# Greasy Helix, Charged Strands: Fitting a Minibinder to a Roadblock/LAMTOR2 Domain Protein

How does a small protein hold a surface that is oily in one place and charged in the next? The target is a Roadblock/LAMTOR2 domain-containing protein from Hyphomicrobiales. Its site joins a helix face lined with small apolar side chains to strands that offer backbone hydrogen bonds, an exposed aromatic ring, and both acidic and basic groups. A binder has to satisfy all of these at once.

Target sequence: MQRDDFPSAIRALWTELKLGEPRMVDPEHVRLRIESIGIDLYDSGRGIVLIEAVAGLLSEDPARAARQVSQILRTNLGFLVDGDAGVFLRAAPSGAQSLVATSSYRLDASSTTRFVAKIEDTLRIAEFYAGELKGNDVRLVPARSPTGSIASTEPEAAVIFRP

Starting binder, 72 residues: MELVEITDEIREILKNVVEILKEDPDAKNLNPIYENGEIPYAAPVLIDPERYLLVVVETGPGEYEQYLYKLN

Backbone model:
């Protein structure tokens, strides 16, 4: 009998990724970090897990942010047409807006392998757009192994540096 | 895709994205022409956890209207 709920799917995911026990932000929300990219998983309450991977921040200068958005729209159009994954501006009433890759996983699929695949696809999109945001914002950011909601399967110091 | 009311709370959340869209020098070249032939400024926007298309239409010199469509 398959009873697929968010906590059970998250526990299976953590087991598959060899991350020990998950630590929930709240009953509907868990976080993880893969290298430099933070990932949020939300229970939508409708049998779907929402997957969000942060690619980065837009410029605080509106004119530069507009150019970043223009570039993203040119490359993002195919994702919006062809699938449930896409890239969105997370609106913020103050400060810089962030660019977030999104997708979803259906709990009734009952497949941790598919769940991992969705996360990897979303991560790949976020990594692509992190590169597209351009500039010197790629910096030495060691992967942290915080207790609880962010986990890593590798040594803490993950460095993305382009020679 | 469903048009939703832009409440005062939503307008405050979106205010900086709207300013970004107003600054987009290439919006007309990137966005499909809006249904009535206008050239909207548009962006996919996340107001967690809901996904939207925000459309900003210039209705006169320096005058703009906003439309928010919920994506499903």
């Amino acid at each position: 009998m398959q009873r697929d709920d968010f906590p059970s799917a998250i526990r299976a995911l953590w087991t598959e990724l060899k991350l020990g026990e998950p630590r929930m932000v709240d009953p509907e929300h868990v976080r993880l970090r893969i290298e430099s990219i933070g990932i949020d998983l939300y229970d939508s309450g409708r049998g779907i897990v929402l997957i969000e991977a942060v690619a980065g921040l837009l410029s605080e200068d509106p004119a530069r942010a507009a150019r970043q958005v223009s570039q993203i729209l040119r490359t993002n159009l195919g994702f919006l047409v062809d699938g449930d994954a896409g890239v969105f501006l997370r609106a913020a009433p103050s400060g810089a807006q962030s660019l977030v890759a999104t997708s979803s996983y259906r709990l009734d699929a009952s497949s941790t392998t598919r769940f991992v695949a969705k996360i990897e696809d979303t991560l790949r999109i976020a990594e692509f757009y992190a590169g597209e945001l351009k500039g010197n914002d790629v910096r030495l950011v060691p992967a942290r192994s915080p207790t609880g909601s962010i986990a890593s399967t590798e040594p803490e110091a993950a460095v993305i540096f382009r020679p | 895709m469903e048009l939703v009311e832009i409440t005062d709370e939503i307008r405050e959340i979106l205010k900086n994205v709207v300013e970004i869209l107003k600054e987009d020098p290439d919006a007309k070249n990137l966005n499909p022409i809006y249904e009535n032939g206008e050239i909207p400024y548009a962006a996919p926007v996340l107001i967690d956890p809901e996904r939207y298309l925000l459309v900003v239409v210039e209705t006169g010199p320096g005058e703009y209207e906003q439309y928010l469509y919920k994506l499903n």

On the target, the helix face includes P62, A63, A65, A66, V69 and L73. The strands contribute Y42, L50, E52, F88, L89, R90, V100 and T102, and a loop adds A91 and P93. The binder lays its first helix near the helix face and the A91–P93 loop, while its first strand pairs with the backbone of L89 and A91.

The structures and binding outcomes here all come from a structure prediction model, not from experiments, so whether any of these designs really binds is unknown. Each variant is compared with the parent sequence, meaning the best design so far.

## 1. D24->M

What changes when the binder's D24, in the loop after helix 1, becomes methionine? The aspartate rests against the target's A66. The swap is predicted to strengthen binding, and M24 joins the parent sequence. M24 reaches the target's A66, V69 and S70, and the binder's neighboring E23 now also meets A63, though L30 lets go of R74. Probably a long apolar side chain suits this surface better than a short acid does.

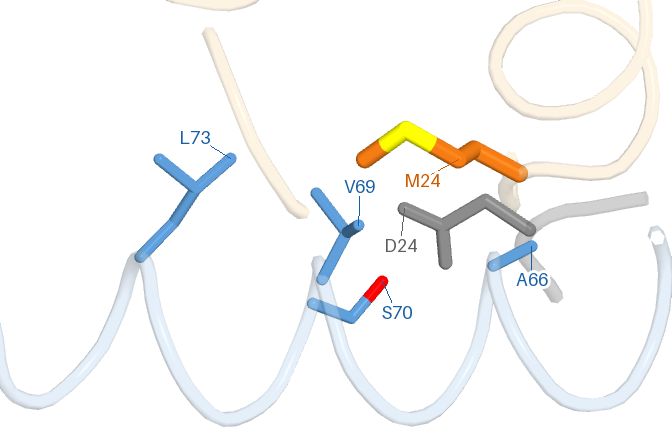
The D24->M swap, with the old side chain in gray, the new one in orange, and the target's A66, V69, S70 and L73 in blue. Throughout, dashed lines are the polar contacts of just the one model drawn; a bond that most other predictions lack is treated as absent in the text.

## 2. I13->L, E23->V, D48->E

Can three conservative-looking swaps improve the fit? In the binder's helix 1, I13 lightly meets the target's A91, A92 and P93, and E23 lies on P62 and A63. In a loop, D48 forms a salt bridge with the target's R90 but sits near the like-charged E52. Together the swaps are computed to be unfavorable, and the parent sequence stands. L13 settles on P93, V23 keeps only P62, and E48 loses R90 while remaining near E52. The binder's L46 also loses its backbone bond with A91, and P49 loses Y42. The missing salt bridge may matter, but the three effects cannot be separated.

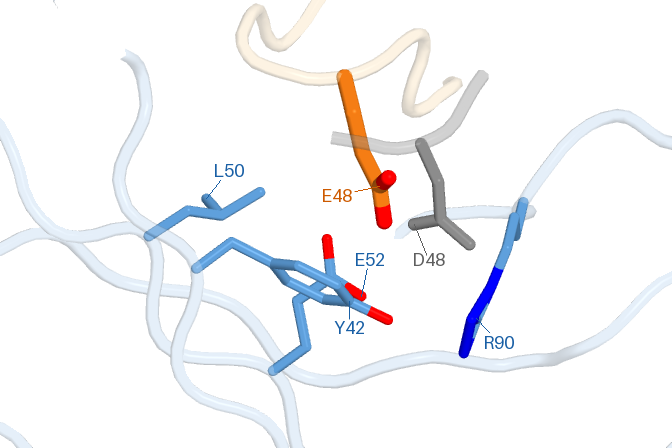
The D48->E swap beside the target's Y42, L50, E52 and R90.

## 3. I20->V

Does trimming one carbon matter in the middle of the helix? The binder's I20 sits against the target's A65 and A66. Predicted affinity falls with valine, so I20 stays. V20 still meets both alanines and even adds V69, so the contacts don't explain the drop. Valine's smaller bulk may simply fill the space less well.

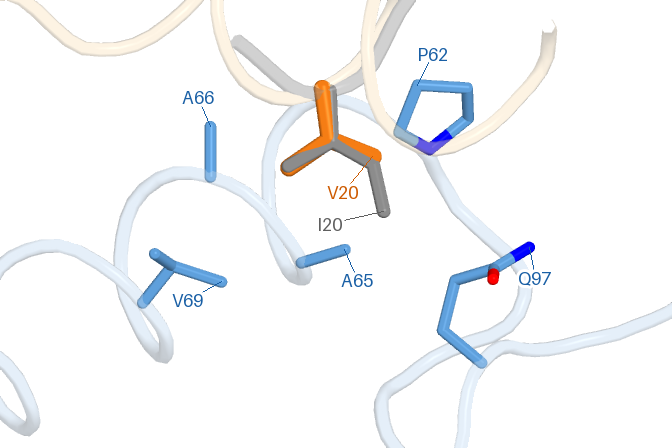
The I20->V swap beside the target's P62, A65, A66, V69 and Q97.

## 4. P49->G

What if the loop residue P49 gives up its side chain? The binder's proline leans on the target's Y42 and L50. The swap is computed to be neutral, and the parent sequence is kept. G49 only grazes L50 and E52, and the binder's L46 loses E52 and R90. In return, L30 regains R74, and R51's side chain hydrogen-bonds to the backbone of T102. These gains may offset the losses.

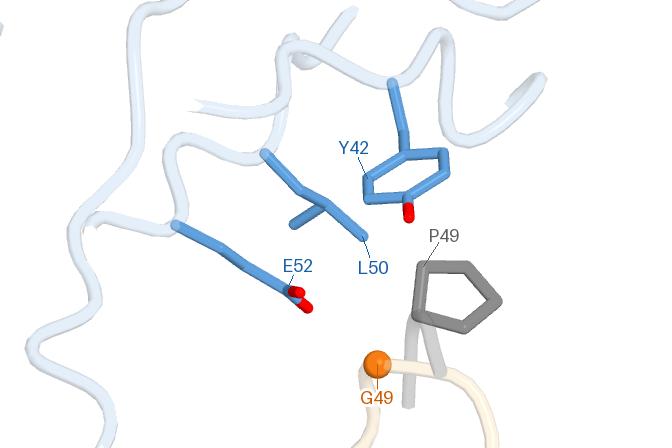
The P49->G swap beside the target's Y42, L50 and E52.

## 5. L14->I, P44->F, P49->W

Would larger aromatic side chains grip better? The binder's L14 only grazes the target's A91. P44, on strand 1, covers L73 and F88 and shares a backbone bond with L89, while P49 rests on Y42 and L50. This variant is predicted to diminish binding and is set aside. F44 keeps F88 and the backbone bond but trades L73 for F79. W49 holds both old neighbors, I14 is unchanged in its light touch, E19 gains P62, and L46 loses E52. Phenylalanine's extra bulk at 44 may cost the L73 contact, though no single swap can be blamed.

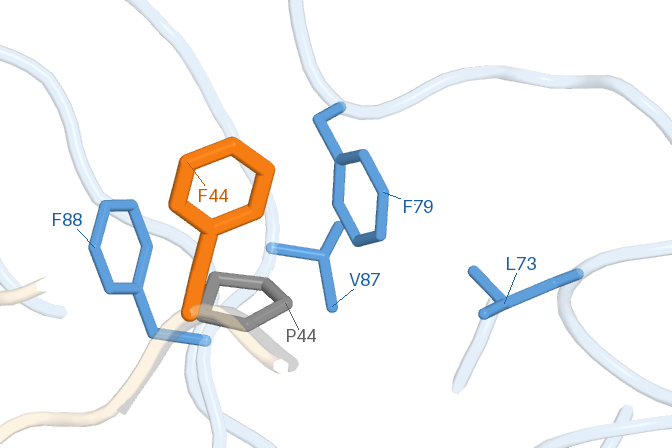
The P44->F swap beside the target's L73, F79, V87 and F88.

## 6. R51->H

Can histidine stand in for arginine on strand 2? The binder's R51 lies along the target's F88 and T102, hydrogen-bonds to T102, and uses its side chain to bond the backbone of D84. The swap is predicted to weaken binding, so R51 remains. H51 keeps F88 and the T102 hydrogen bond but loses D84. Elsewhere, the binder's L46 loses E52 and P49 loses Y42. The shorter side chain probably can't replace all of arginine's contacts.

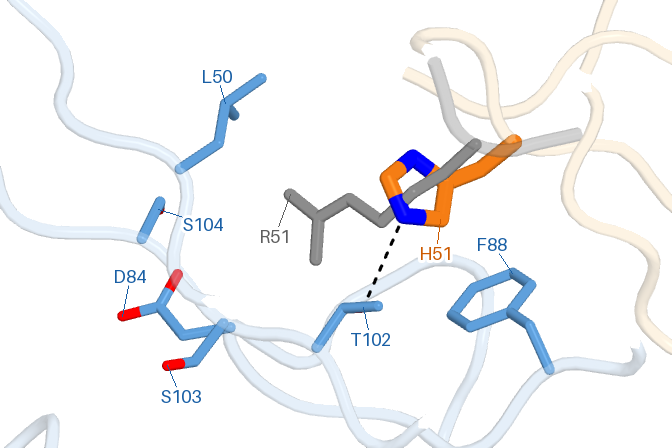
The R51->H swap beside the target's L50, D84, F88, T102, S103 and S104.

## 7. E12->D, P44->I

What do a shortened acid and a branched strand residue do together? The binder's E12 lightly meets the target's P93. P44 covers L73 and F88 and pairs through its backbone with L89. The combination is computed to be strongly unfavorable, and neither swap is carried forward. The model can no longer place the binder reliably, so there are no new contacts to read and nothing to show which swap does the damage.

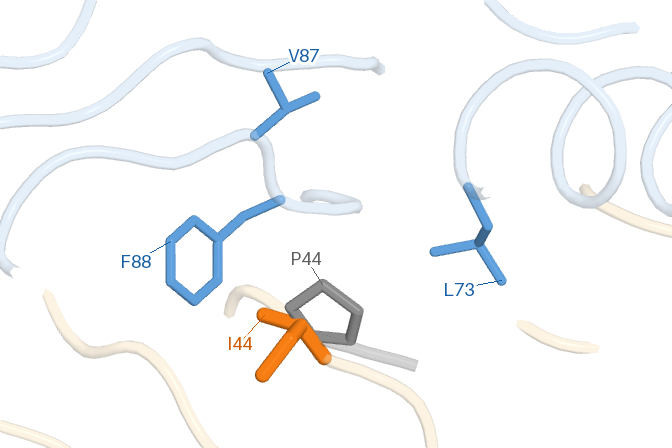
The P44->I swap, with the variant laid onto the earlier design's pose, beside the target's L73, V87 and F88.

## 8. P49->L, L53->M

What does leucine do at 49, paired with a swap at a position that has no steady target contact? The binder's P49 rests on the target's Y42 and L50, while L53 touches nothing there. The pair is predicted to boost binding, and both swaps enter the parent sequence. L49 keeps the same two neighbors, and M53 still has none. The backbone of D48 gains a hydrogen bond to R90, while L46 loses E52. That new bond may help, but the pair shares the credit.

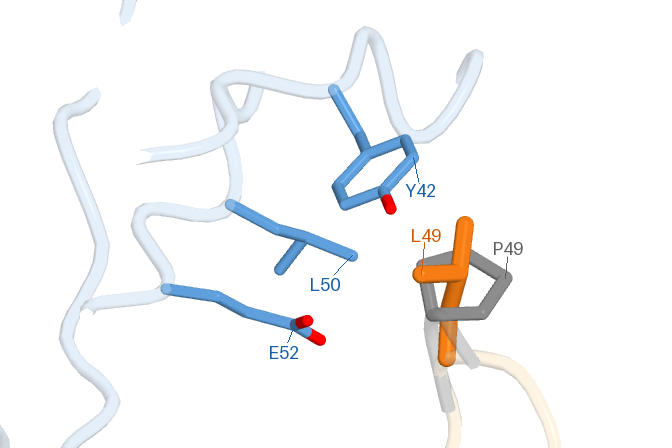
The P49->L swap beside the target's Y42, L50 and E52.

## 9. K15->E, V45->I, L49->G

What follows from reversing a charge, enlarging a strand residue and stripping the loop side chain? The binder's K15 brushes the target's P93, V45 brushes F88 and L89, and L49 lies on Y42 and L50. Predicted affinity falls sharply, and the parent sequence is unchanged. The binder's placement becomes unreliable, leaving no contacts to explain the loss. Glycine at 49 is neutral when it replaces proline alone, so it need not be the culprit here.

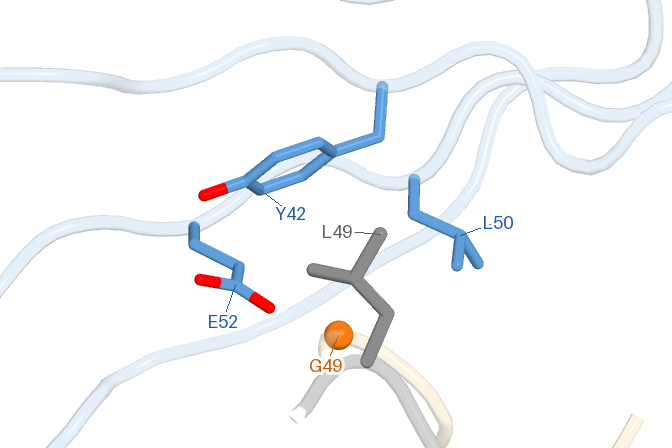
The L49->G swap beside the target's Y42, L50 and E52.

## 10. Y52->K

Can a charged, flexible side chain replace the tyrosine on strand 2? The binder's Y52 makes only a light contact with the target's F88. On its own, this swap is predicted to weaken binding severely, so Y52 stays. The model finds no dependable placement for the variant. So slight a contact can hardly account for so large a loss. Perhaps the aromatic ring also supports the binder's own fold, which lysine's charge would suit poorly.

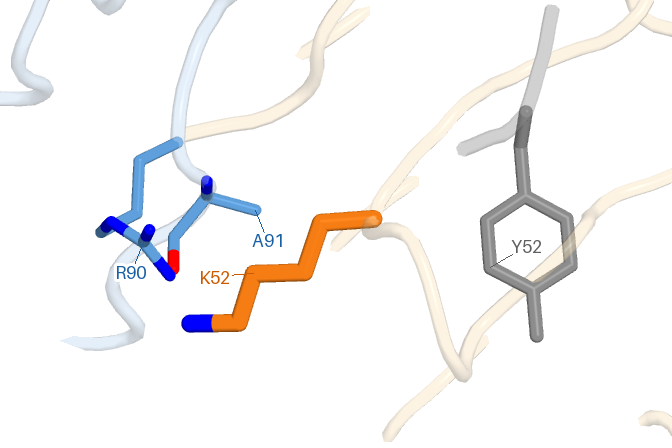
The Y52->K swap, with the variant laid onto the earlier design's pose, beside the target's R90 and A91.

## 11. R51->K

If histidine falls short at 51, what about lysine? In the current parent sequence, the binder's R51 lies on the target's F88. The swap is computed to be neither favorable nor unfavorable, and arginine is retained. K51 keeps F88, P25 gains A66 and R67, and L46 loses T102. Lysine is also long and positively charged, which may be why it is tolerated.

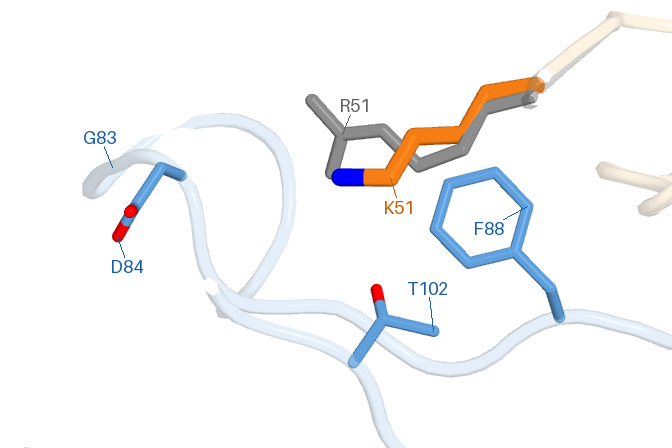
The R51->K swap beside the target's G83, D84, F88 and T102.

## 12. L14->F, L46->I, R51->F

How does the site respond to two new aromatics and a reshaped strand residue? The binder's L14 grazes the target's A91. L46 covers F88, R90, V100 and T102 and pairs through its backbone with L89 and A91, while R51 rests on F88. The trio is computed to be highly unfavorable, and the parent sequence holds. The model loses track of where the binder sits. F51 gives up a positive charge, which may hurt, but the three swaps remain entangled.

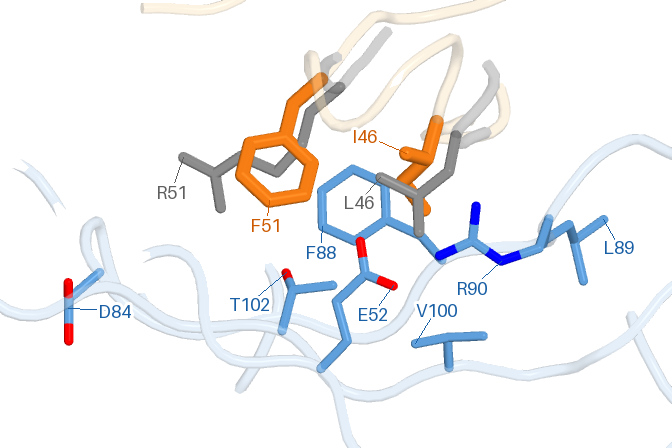
The L46->I and R51->F swaps, with the variant laid onto the earlier design's pose, beside the target's E52, D84, F88, L89, R90, V100 and T102.

## 13. E23->P

What does proline do near the end of helix 1? The binder's E23 lies against the target's P62 and A63. Predicted affinity falls, and E23 is kept. P23 only skims P62 and A66. The more compact side chain probably covers less of the target.

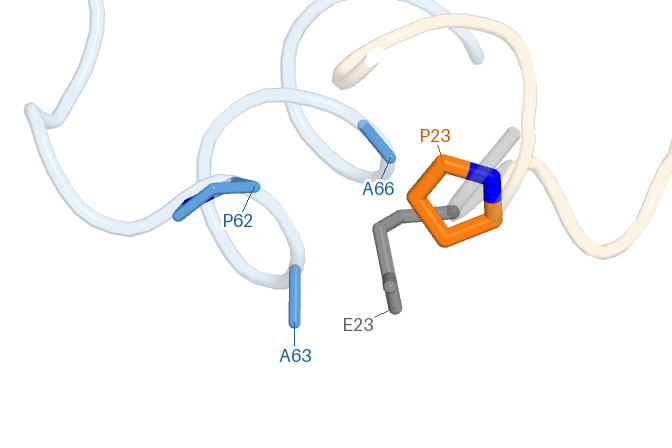
The E23->P swap beside the target's P62, A63 and A66.

## 14. N16->S, L46->T, L49->W

Can the interface absorb changes at three contact positions? The binder's N16 uses its side chain to hydrogen-bond the backbone of the target's P93. L46 covers F88, R90, V100 and T102, with backbone bonds to L89 and A91, and L49 rests on Y42 and L50. This variant is predicted to diminish binding greatly, so none of its swaps is adopted. No trustworthy placement survives. T46 puts a polar group beside apolar F88 and V100, a likely handicap, though its share of the loss is unknown.

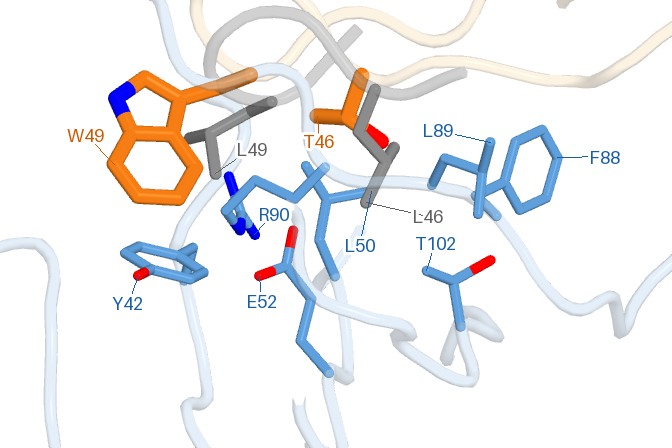
The L46->T and L49->W swaps, with the variant laid onto the earlier design's pose, beside the target's Y42, L50, E52, F88, L89, R90 and T102.

## 15. V17->I, E23->L, L49->H

What if the helix becomes greasier while the loop becomes more polar? The binder's V17 touches the target's A91 and Q97, E23 meets P62 and A63, and L49 covers Y42 and L50. Together the swaps are predicted to strengthen binding, and all three join the parent sequence. I17 adds L89, and L23 keeps P62 but drops A63. H49 stays on Y42, exchanges L50 for E52, and hydrogen-bonds with that acid. Some contacts disappear: I13 with A91, L46's backbone bond with A91, and D48's backbone bond to R90. Histidine's polarity probably suits E52, but the credit is shared.

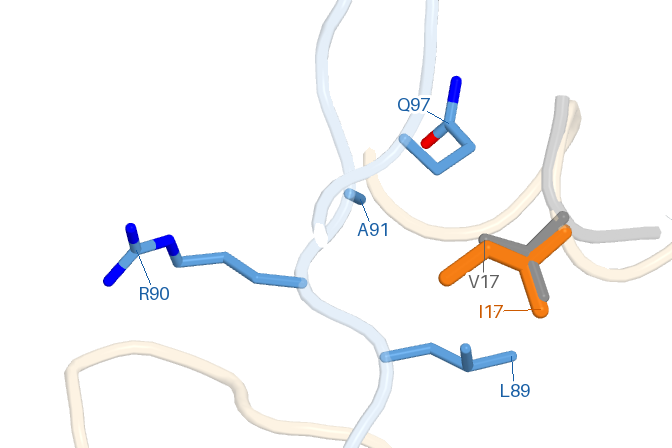
The V17->I swap beside the target's L89, R90, A91 and Q97.

## 16. P25->Q, A42->I, V45->T

Do polar swaps at 25 and 45, with a larger side chain at 42, help? The binder's P25 rests on the target's R67 and S70, A42 lightly meets L73, and V45 lightly meets F88 and L89. The set is computed to be unfavorable and is dropped. Q25 has no lasting contact, I42 still only skims L73, and T45 adds a light touch on A91. I20 gains V69, and L46 recovers its backbone bond with A91. Losing P25's contacts may outweigh these gains, but the swaps are not separated.

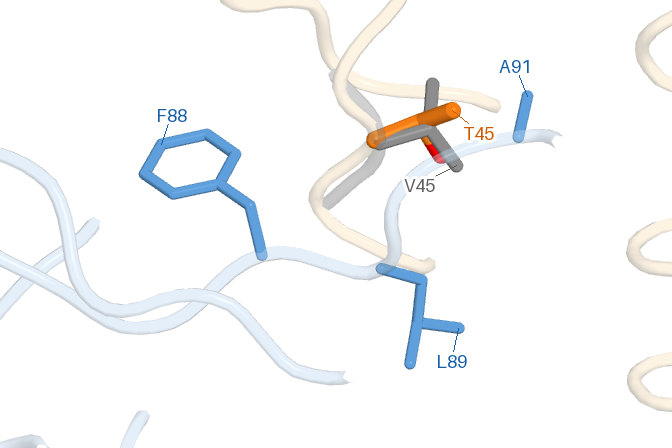
The V45->T swap beside the target's F88, L89 and A91.

## 17. E38->H, Y41->A

Does anything change when both swaps lie away from the target? The binder's E38 and Y41, both in a loop, have no steady contact with it. Predicted affinity holds level, and the parent sequence is kept. H38 and A41 touch nothing either, although the binder's L71 loses F88. Distance from the interface probably explains the small effect.

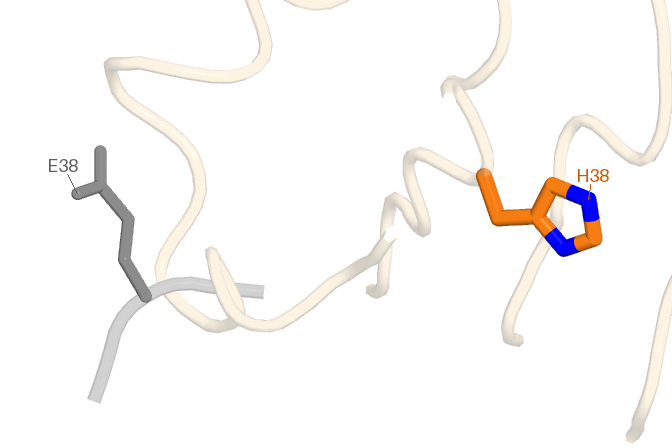
The E38->H swap, with the old binder laid onto the new pose and no target residue close enough to be drawn.

## 18. L46->V

Is leucine essential at the center of strand 1? The binder's L46 covers the target's F88, V100 and T102 and shares a backbone bond with L89. Valine is predicted neither to boost nor to diminish binding, and L46 stays. V46 keeps F88 and the backbone bond, gains R90, and loses V100 and T102. Valine is smaller but still apolar, which may be enough here.

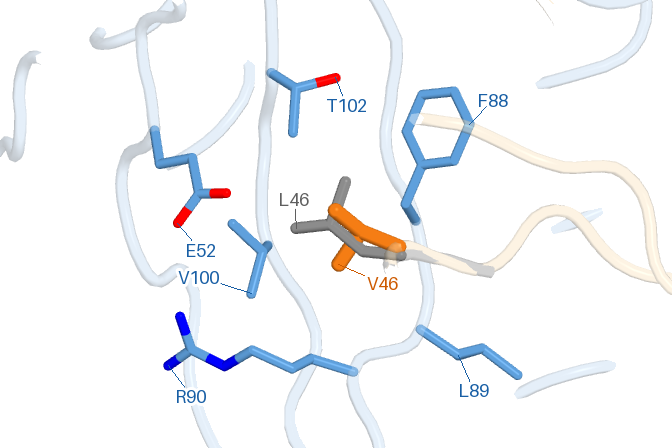
The L46->V swap beside the target's E52, F88, L89, R90, V100 and T102.

## 19. L23->K, A43->R, R51->Q

What if charge is added at 23 and 43 and removed at 51? The binder's L23 rests on the target's P62, and A43 lightly meets V69, L73 and L89. R51 lies on F88 and bonds the backbone of D84 through its side chain. The variant is computed to be severely unfavorable, and the parent sequence survives intact. The model cannot settle the binder on the target. R43 brings bulk and charge to a small apolar spot, a plausible problem, but the three swaps cannot be told apart.

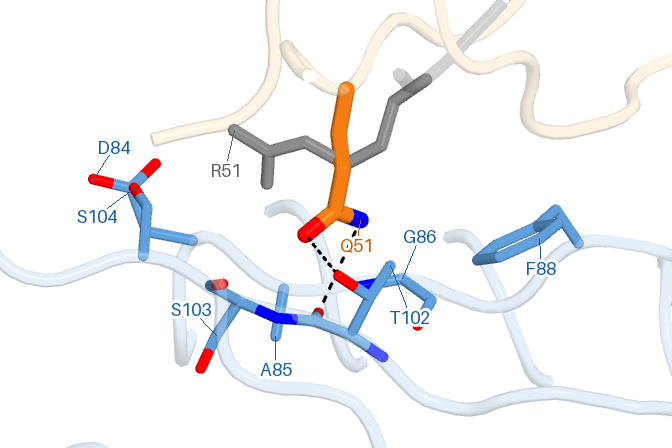
The R51->Q swap beside the target's D84, A85, G86, F88, T102, S103 and S104.

## What this target wants from a binder

The overall best design is the parent sequence left by the V17->I, E23->L, L49->H variant. It also carries D24->M and L53->M, and its predicted affinity is far above that of the starting binder.

Final binder: MELVEITDEIREILKNIVEILKLMPDAKNLNPIYENGEIPYAAPVLIDHERYMLVVVETGPGEYEQYLYKLN

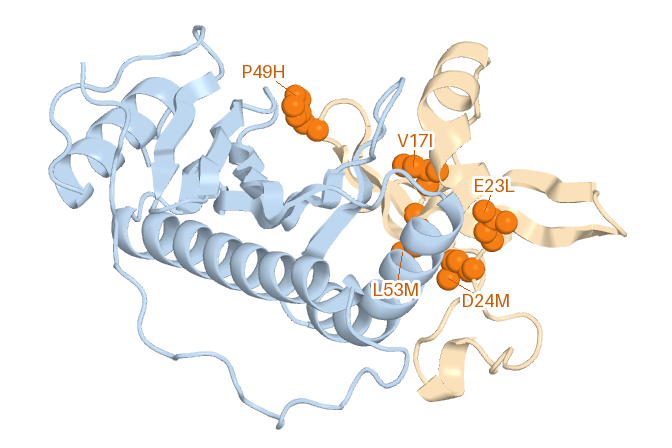
The whole final complex, with the target in pale blue, the binder in pale orange, and the side chains that differ from the start shown as orange spheres.

On the binder's helix side, the predictions favor apolar side chains at 17, 20, 23 and 24, facing the target's A91, A65, A66 and P62. Methionine at 24 and isoleucine at 20 have the clearest support, because each is tested alone. Isoleucine at 17 and leucine at 23 arrive together with another swap, so their separate worth is uncertain. Proline at 23 is best avoided. N16 bonds the backbone of the target's A92 and P93 and seems worth keeping, though serine is tried only in company.

On the strand side, P44 covers L73 and F88, and both of its replacements appear in losing combinations. Position 46 calls for an apolar residue: leucine and valine perform alike, while isoleucine and threonine appear only in strongly unfavorable mixtures. Position 51 favors a long, positively charged side chain, since lysine matches arginine and histidine does not. Y52 should stay aromatic, or at least not become lysine.

At 49, leucine and then histidine appear in improved designs, and histidine can hydrogen-bond with the target's E52. Nearby, the binder's E50 forms a salt bridge with R46. The general lesson is to match apolar with apolar along the helix, place polar groups where the target offers a partner, and be wary of adding charge to the greasy patches.